# Nanobody mutations against a molybdopterin synthase sulfur carrier subunit

The target was the molybdopterin synthase sulfur carrier subunit from Planctomycetota.

Target sequence: MALLQFHVRLFARARDLAQTDTVCVPVDRAASDGTVTIGELKAALAEQVPALAPLMRNLLFAVGTDYADDSAAVRPTDEIACFPPVSGG

Starting nanobody (numbered sequentially, like the target): QVQLVESGGGVVQTGDSLMLSCTVSGHTSSNDMYGWFRQTPRKQREFVAAINDLYGMEIYGNSVKGRFTVSRDNAKNMVYLRMNSLKPEDTAVYFCAVDLVFRPFQRPAEKYDYWGQGTQVTVSS

Predicted starting complex, target first:
């Protein structure tokens, strides 16, 4: 048995609400190739850090330098960022 | 349309500290990503550090993590690199650069839009 562990780096209001800049998010439903979707990771993150749940729909995720939608696959070794969009300029 | 000018380079001894400055003029935005790079005589341009102040992102190259600190003063349009515990291996020309779009973990040099002319740092053994 292995829980996949994802380290999600939080920025701006997401960091402030979570009161930490990094959350280790265990995911029990790994795909057969050891990946998880961003959508699954968002759900797990919201369960682990309830303060983020109200904002989760509006949070952006990036894998490395690439912004990722909910269907994007991620691996535990990827660098993952979570942050709110820039509002209004 | 953005101009970057580095300053603060010089000759120092192993173990010394030094602070580089980058003066930014022209377009500025809190969403900009500022990076520091260095180039050695071996012709490799190495990522050193990057910062975006709006999101509070700071990233560091593995060879400088724990020793260097990047920071920004938006009011003065300045970007800084404080280098502690300097080693001869840190000898290089240091460049400031900006990516006008925030990208997390932005290490690749080719994604930065504007560059300064560089400032020499030489660390004597």
């Amino acid at each position: 048995m292995a829980l996949l562990q994802f380290h999600v780096r939080l920025f701006a209001r997401a960091r402030d609400l979570a009161q930490t800049d990094t959350v280790c998010v265990p995911v029990d439903r790994a795909a057969s190739d050891g990946t998880v979707t961003i959508g699954e990771l968002k759900a797990a993150l919201a369960e682990q850090v309830p303060a983020l749940a109200p904002l989760m729909r509006n949070l952006l995720f990036a894998v490395g330098t690439d912004y990722a939608d909910d269907s994007a696959a991620v691996r535990p070794t990827d660098e993952i960022a979570c942050f709110p969009p820039v509002s209004g300029g | 349309q953005v101009q970057l000018v580095e300053s603060g380079g010089g000759v120092v001894q192993t173990g010394d500290s030094l602070m580089l400055s980058c003066t930014v003029s022209g377009h500025t935005s809190s969403n900009d990503m500022y990076g520091w790079f260095r180039q050695t005589p071996r012709k490799q341009r190495e990522f050193v550090a990057a910062i975006n102040d709006l999101y509070g992102m700071e990233i560091y190259g593995n060879s400088v993590k724990g020793r260097f600190t990047v920071s920004r003063d938006n009011a003065k349009n300045m970007v800084y690199l404080r280098m502690n515990s300097l080693k001869p291996e840190d000898t290089a020309v240091y460049f400031c650069a900006v990516d006008l779009v925030f990208r997390p973990f932005q290490r690749p040099a080719e994604k930065y839009d504007y560059w300064g002319q560089g400032t020499q740092v030489t660390v004597s053994s």

All structures and binding changes described here were computational predictions, and none was checked by experiment.

## M to Y at position 57

The first variant changed M to Y at binder position 57, in CDR2. The starting design could not be placed reliably on the target, so M57 had no known partners. The mutation was predicted to impair binding and was dropped. The placement stayed uncertain, leaving no contacts to explain the result.

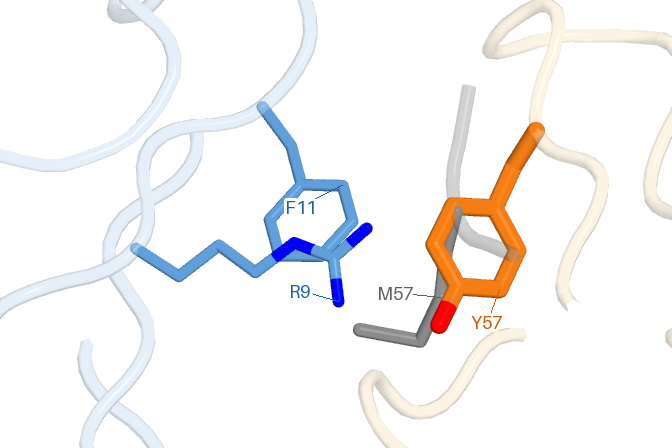
M to Y at position 57 near target R9 and F11, with the old side chain gray, the new one orange and target residues blue. Here and below, any dashes link polar atoms that lie close in one sampled model; the text goes by what most predictions agree on, which may be fewer bonds.

## L to Y at position 54 and M to Y at position 57

This variant combined the same mutation with L to Y at position 54, another CDR2 residue without known partners. It outperformed the start in silico and became the best design so far. A defined complex emerged: Y54 lay against target V86 and hydrogen-bonded to the backbone of target S87, while Y57 met target F11. Since Y57 alone had not helped, Y54 made the difference, probably by offering both a broad ring and a hydrogen-bonding group.

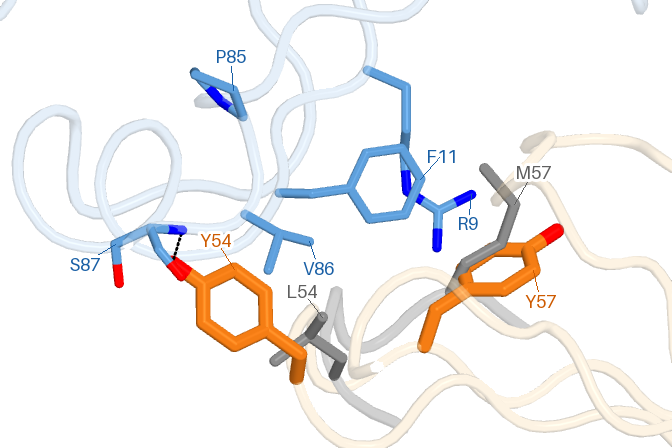
The tyrosine mutations at positions 54 and 57, with target R9, F11, V86 and S87.

## F to W at position 102

Binder F102, in CDR3, rested against target F11 and F83, and its backbone hydrogen-bonded to target Y67. Changing F to W was predicted to diminish binding, so F102 stayed. The complex lost its definition, perhaps because the larger indole fitted this aromatic cluster poorly.

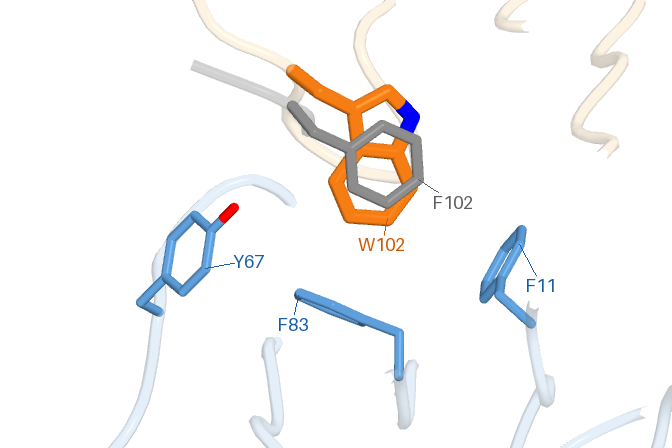
F to W at position 102, with target F11, Y67 and F83.

## Y to S at position 54 and F to Y at position 102

Y to S removed the ring touching target V86, and F to Y added a hydroxyl to the ring beside target F11 and F83. The predicted effect was strongly negative, and neither was kept. No dependable binding mode remained. Lost packing at 54 or a polar group in nonpolar surroundings at 102 could each have been responsible.

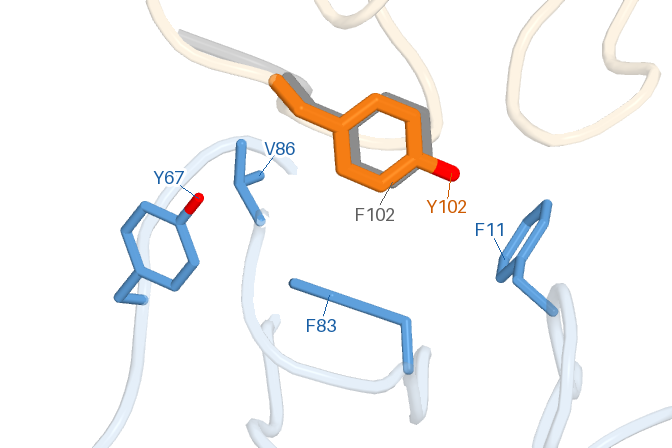
F to Y at position 102, with target F11, Y67, F83 and V86.

## S to D at position 30 and Y to L at position 54

Binder S30, in CDR1, and Y54 both touched target V86. The variant carrying D and L at these positions underperformed in silico and was set aside. Its placement was uncertain. Leucine could not supply the side-chain hydrogen bond to target S87, and aspartate may have put a charge too near the valine.

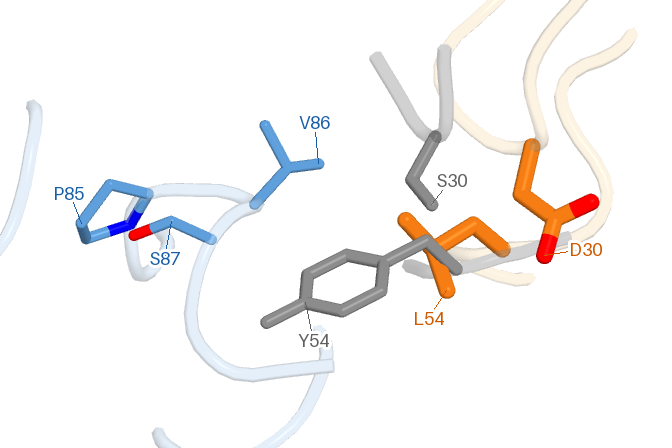
Y to L at position 54 and S to D at position 30, with target P85, V86 and S87.

## N to L at position 31

Binder N31, in CDR1, also leaned on target V86. Changing N to L was predicted to destabilize the complex, and N31 was retained. The nanobody no longer had a clear position. Although leucine generally suits a valine neighbor, the shape or polarity of asparagine apparently mattered more here.

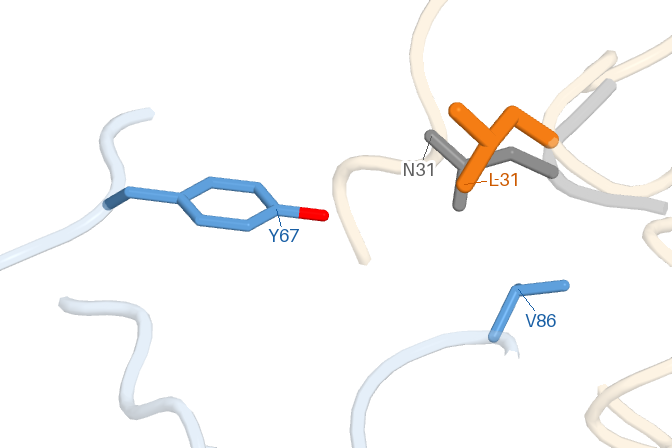
N to L at position 31, with target Y67 and V86.

## R to Q at position 103 and K to L at position 111

Binder R103 and K111, both in CDR3, only grazed target T65. Replacing them with Q and L was predicted to impair binding severely, and both mutations were discarded. No reliable complex was obtained. Such faint contacts did not explain the loss, though removing two positive charges may have altered the loop or its attraction to the target.

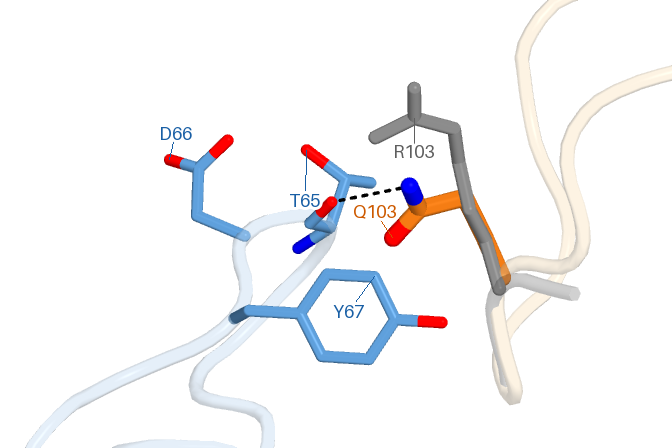
R to Q at position 103, with target T65, D66 and Y67.

## G to D at position 56 and E to T at position 58

The variant changed G to D and E to T at two CDR2 positions with no lasting target contact. It was predicted to boost binding and became the best design so far. D56 formed a salt bridge with R15 on a target helix, while T58 stayed unengaged. The charge pair was the likelier cause, but the mutations were not tested separately.

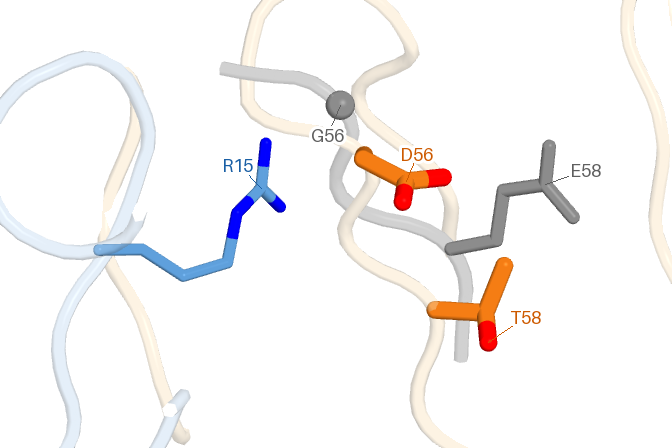
G to D at position 56 and E to T at position 58, with target R15.

## D to N at position 32 and P to D at position 108

Binder D32, in CDR1, had no consistent partner, and P108, in CDR3, just brushed target T65. With N and D in their places, the predicted effect was strongly positive, and both were carried forward. Neither new residue held a target contact. Elsewhere, binder Y57 gained packing against target R9 and the backbone of binder T58 hydrogen-bonded to that arginine, while binder P104 lost its contact with target F11. The pair may have acted indirectly, by reseating the loops.

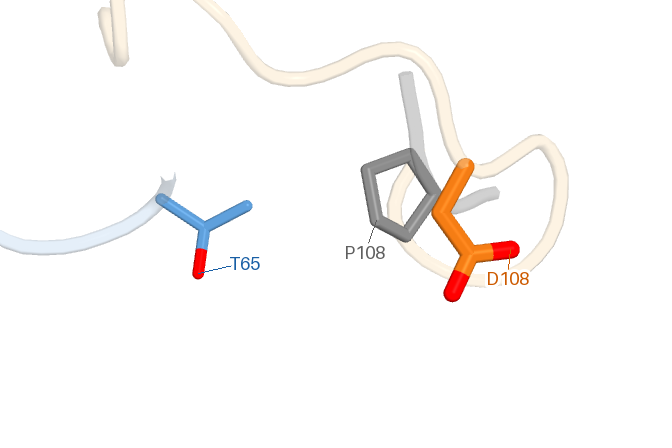
P to D at position 108, with target T65.

## D to A at position 99

Binder D99, early in CDR3, made no persistent target contact. Changing D to A was predicted to stabilize the complex, giving a new best design so far. A99 made no such contact either. However, binder R103 settled against target T65 and hydrogen-bonded to its backbone, and binder Y54 regained its bond to target S87, which had lapsed. Removing the carboxylate probably let the loops sit more favorably.

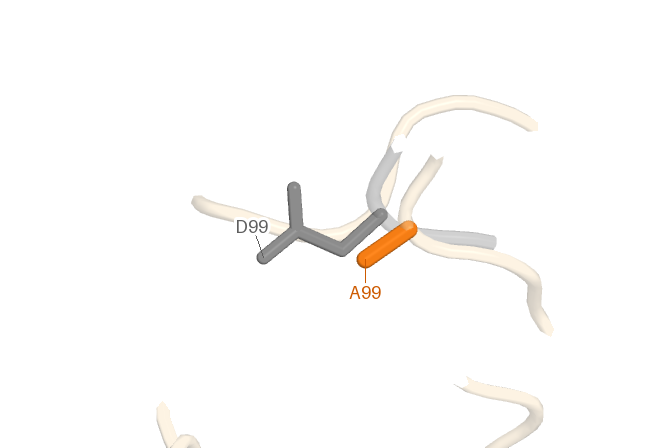
D to A at position 99, with no target residue close enough to be drawn.

## Y to T at position 54 and Y to K at position 57

Binder Y54 engaged target V86 and S87, and Y57 lay against target R9 and F11. The variant with T at 54 and K at 57 underperformed badly in silico and was rejected. Its binding mode was unresolved. Two rings had gone at once, and the lysine may also have been repelled by target R9.

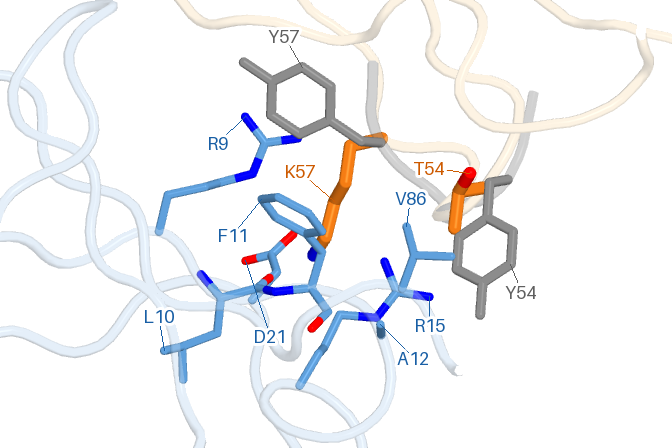
Y to K at position 57 and Y to T at position 54, laid onto the earlier design's pose, with target R9, F11, R15 and V86.

## Y to R at position 54 and F to W at position 105

Y to R replaced the ring beside target V86. F to W enlarged a CDR3 side chain nestled among target R9, G64, E79, I80 and A81. The pair was predicted to diminish binding sharply and was not kept. The complex became ill-defined. Tryptophan may have crowded its site, or arginine may have been a poor substitute against valine.

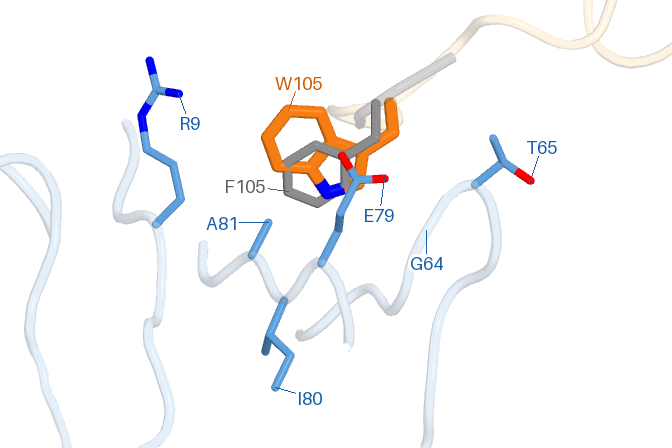
F to W at position 105, with target R9, G64, E79, I80 and A81.

## D to N at position 56 and F to Y at position 105

Binder D56 by now touched target R15 only lightly, while F105 still occupied its site by target I80 and A81. Changing them to N and Y had a large negative predicted effect, so both originals stayed. No trustworthy placement was found. The loss of charge near target R15, the added hydroxyl in a close-fitting site, or both could have been to blame.

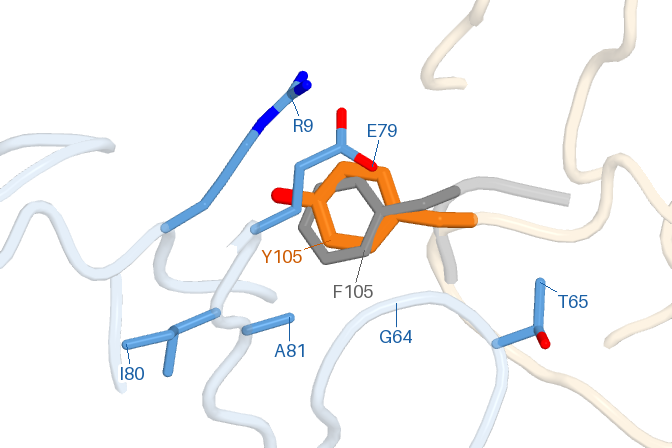
F to Y at position 105, with target R9, G64, E79, I80 and A81.

## I to N at position 59 and R to S at position 107

Binder I59, in CDR2, skimmed target R9, and R107, in CDR3, formed a salt bridge with target E79. Their replacement by N and S was predicted to destabilize the complex greatly and was dropped. Neither new residue held a contact. Binder F102 also lost its packing with target F11, and binder R103 and Q106 lost theirs with target T65. The salt bridge may have braced CDR3, although N59 could have contributed to the loss.

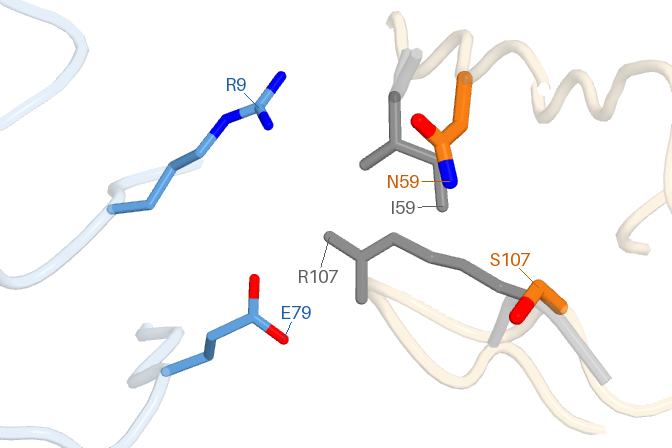
R to S at position 107 and I to N at position 59, with target R9 and E79.

## S to T at position 30 and I to L at position 59

Binder S30 no longer had a regular partner, and I59 made only its glancing contact with target R9. The variant with T and L was predicted to improve binding and became the best design so far. Neither new side chain engaged the target steadily, so the contacts did not explain the gain.

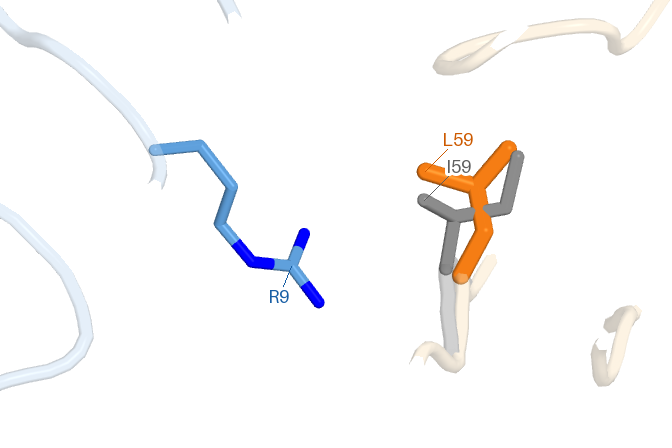
I to L at position 59, with target R9.

## Y to F at position 54 and Y to L at position 55

Binder Y54 met target V86 and S87. Its neighbor Y55 touched target F11, A12, F83 and V86 and hydrogen-bonded to the backbone of target P84 and V86. With F at 54 and L at 55, the variant underperformed by a wide margin in silico and was discarded. Both residues kept only their contact with target V86. Binder D56 also lost a hydrogen bond to the backbone of target A12, and binder F102 parted from target F11. Hydrophobic bulk alone seemed unable to replace the two tyrosines.

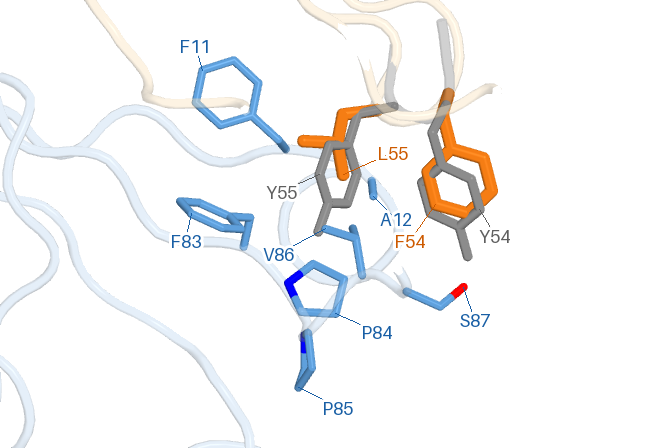
Y to L at position 55 and Y to F at position 54, with target F11, A12, F83, P84, V86 and S87.

## Y to G at position 55 and R to L at position 107

Y to G removed the side chain spanning target F11, F83 and V86, and R to L removed the charge paired with target E79. The variant was predicted to impair binding heavily and was not adopted. It could not be positioned with confidence, plausibly because both CDR2 and CDR3 had lost an anchor.

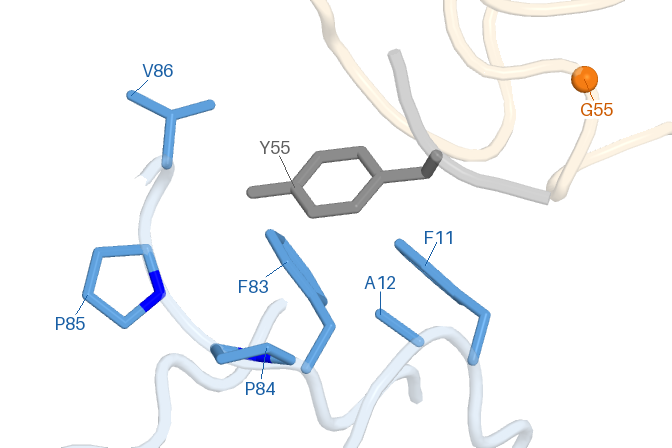
Y to G at position 55, laid onto the earlier design's pose, with target F11, A12, F83, P84 and V86.

## D to E at position 56 and Y to M at position 57

Binder D56 bonded to the backbone of target A12 and formed a salt bridge with target R15, while Y57 contacted target R9 and F11. Changing them to E and M was predicted to diminish binding markedly, and both mutations were dropped. E56 held no contact, and M57 kept only target F11. The bond from binder Y54 to target S87 and the contact of binder F102 with target F11 also vanished. Glutamate may have been too long despite its matching charge, and methionine offered no flat face for target R9.

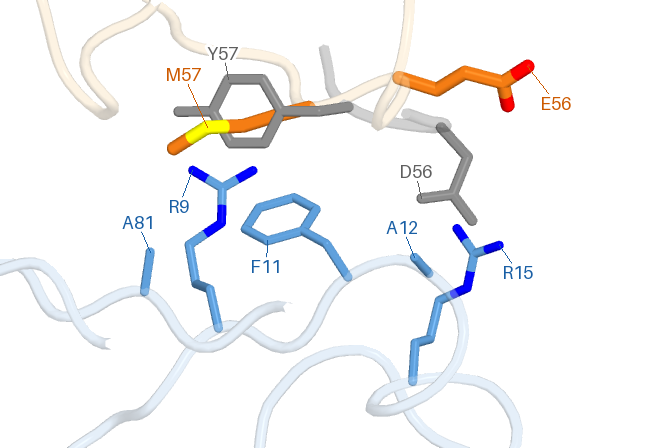
Y to M at position 57 and D to E at position 56, with target R9, F11, A12 and R15.

## The best design and what the target favored

The best design overall carried T30, N32, Y54, D56, Y57, T58, L59, A99 and D108. It far outperformed the start in silico and had a confidently modelled interface.

Final sequence: QVQLVESGGGVVQTGDSLMLSCTVSGHTSTNNMYGWFRQTPRKQREFVAAINDYYDYTLYGNSVKGRFTVSRDNAKNMVYLRMNSLKPEDTAVYFCAVALVFRPFQRDAEKYDYWGQGTQVTVSS

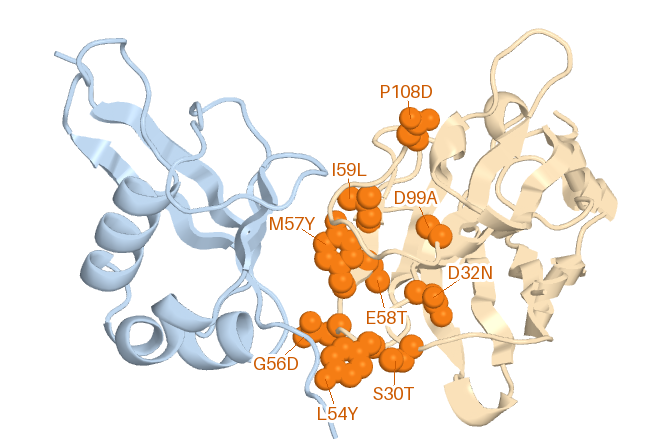
The whole final complex, with the target pale blue, the binder pale orange and side chains that differ from the start as orange spheres.

In CDR2, the predictions favored tyrosines at 54 and 55, which covered target V86 and bonded to the backbone of its loop, with Y55 also reaching target F11 and F83. They favored a short acidic residue at 56 for target R15 and A12, and, once Y54 was present, tyrosine at 57 against target R9 and F11. The backbone of binder T58 added a bond to target R9, and in CDR1 asparagine suited position 31, beside target V86.

In CDR3, the predictions favored phenylalanine at 102, against target F11 and F83, and at 105, by target I80 and A81. Between them, binder P104 lay against target A62, A81 and F83. Binder R103 and Q106 engaged target T65, and arginine at 107 paired with target E79. Outside the interface, alanine at 99 and the combination of N32 and D108 were also preferred.

The predictions disfavored variants that enlarged or hydroxylated the two phenylalanines, replaced the CDR2 tyrosines, neutralized or lengthened D56, or removed R103 or R107. Most of those mutations were tested in pairs, so their individual costs remained uncertain.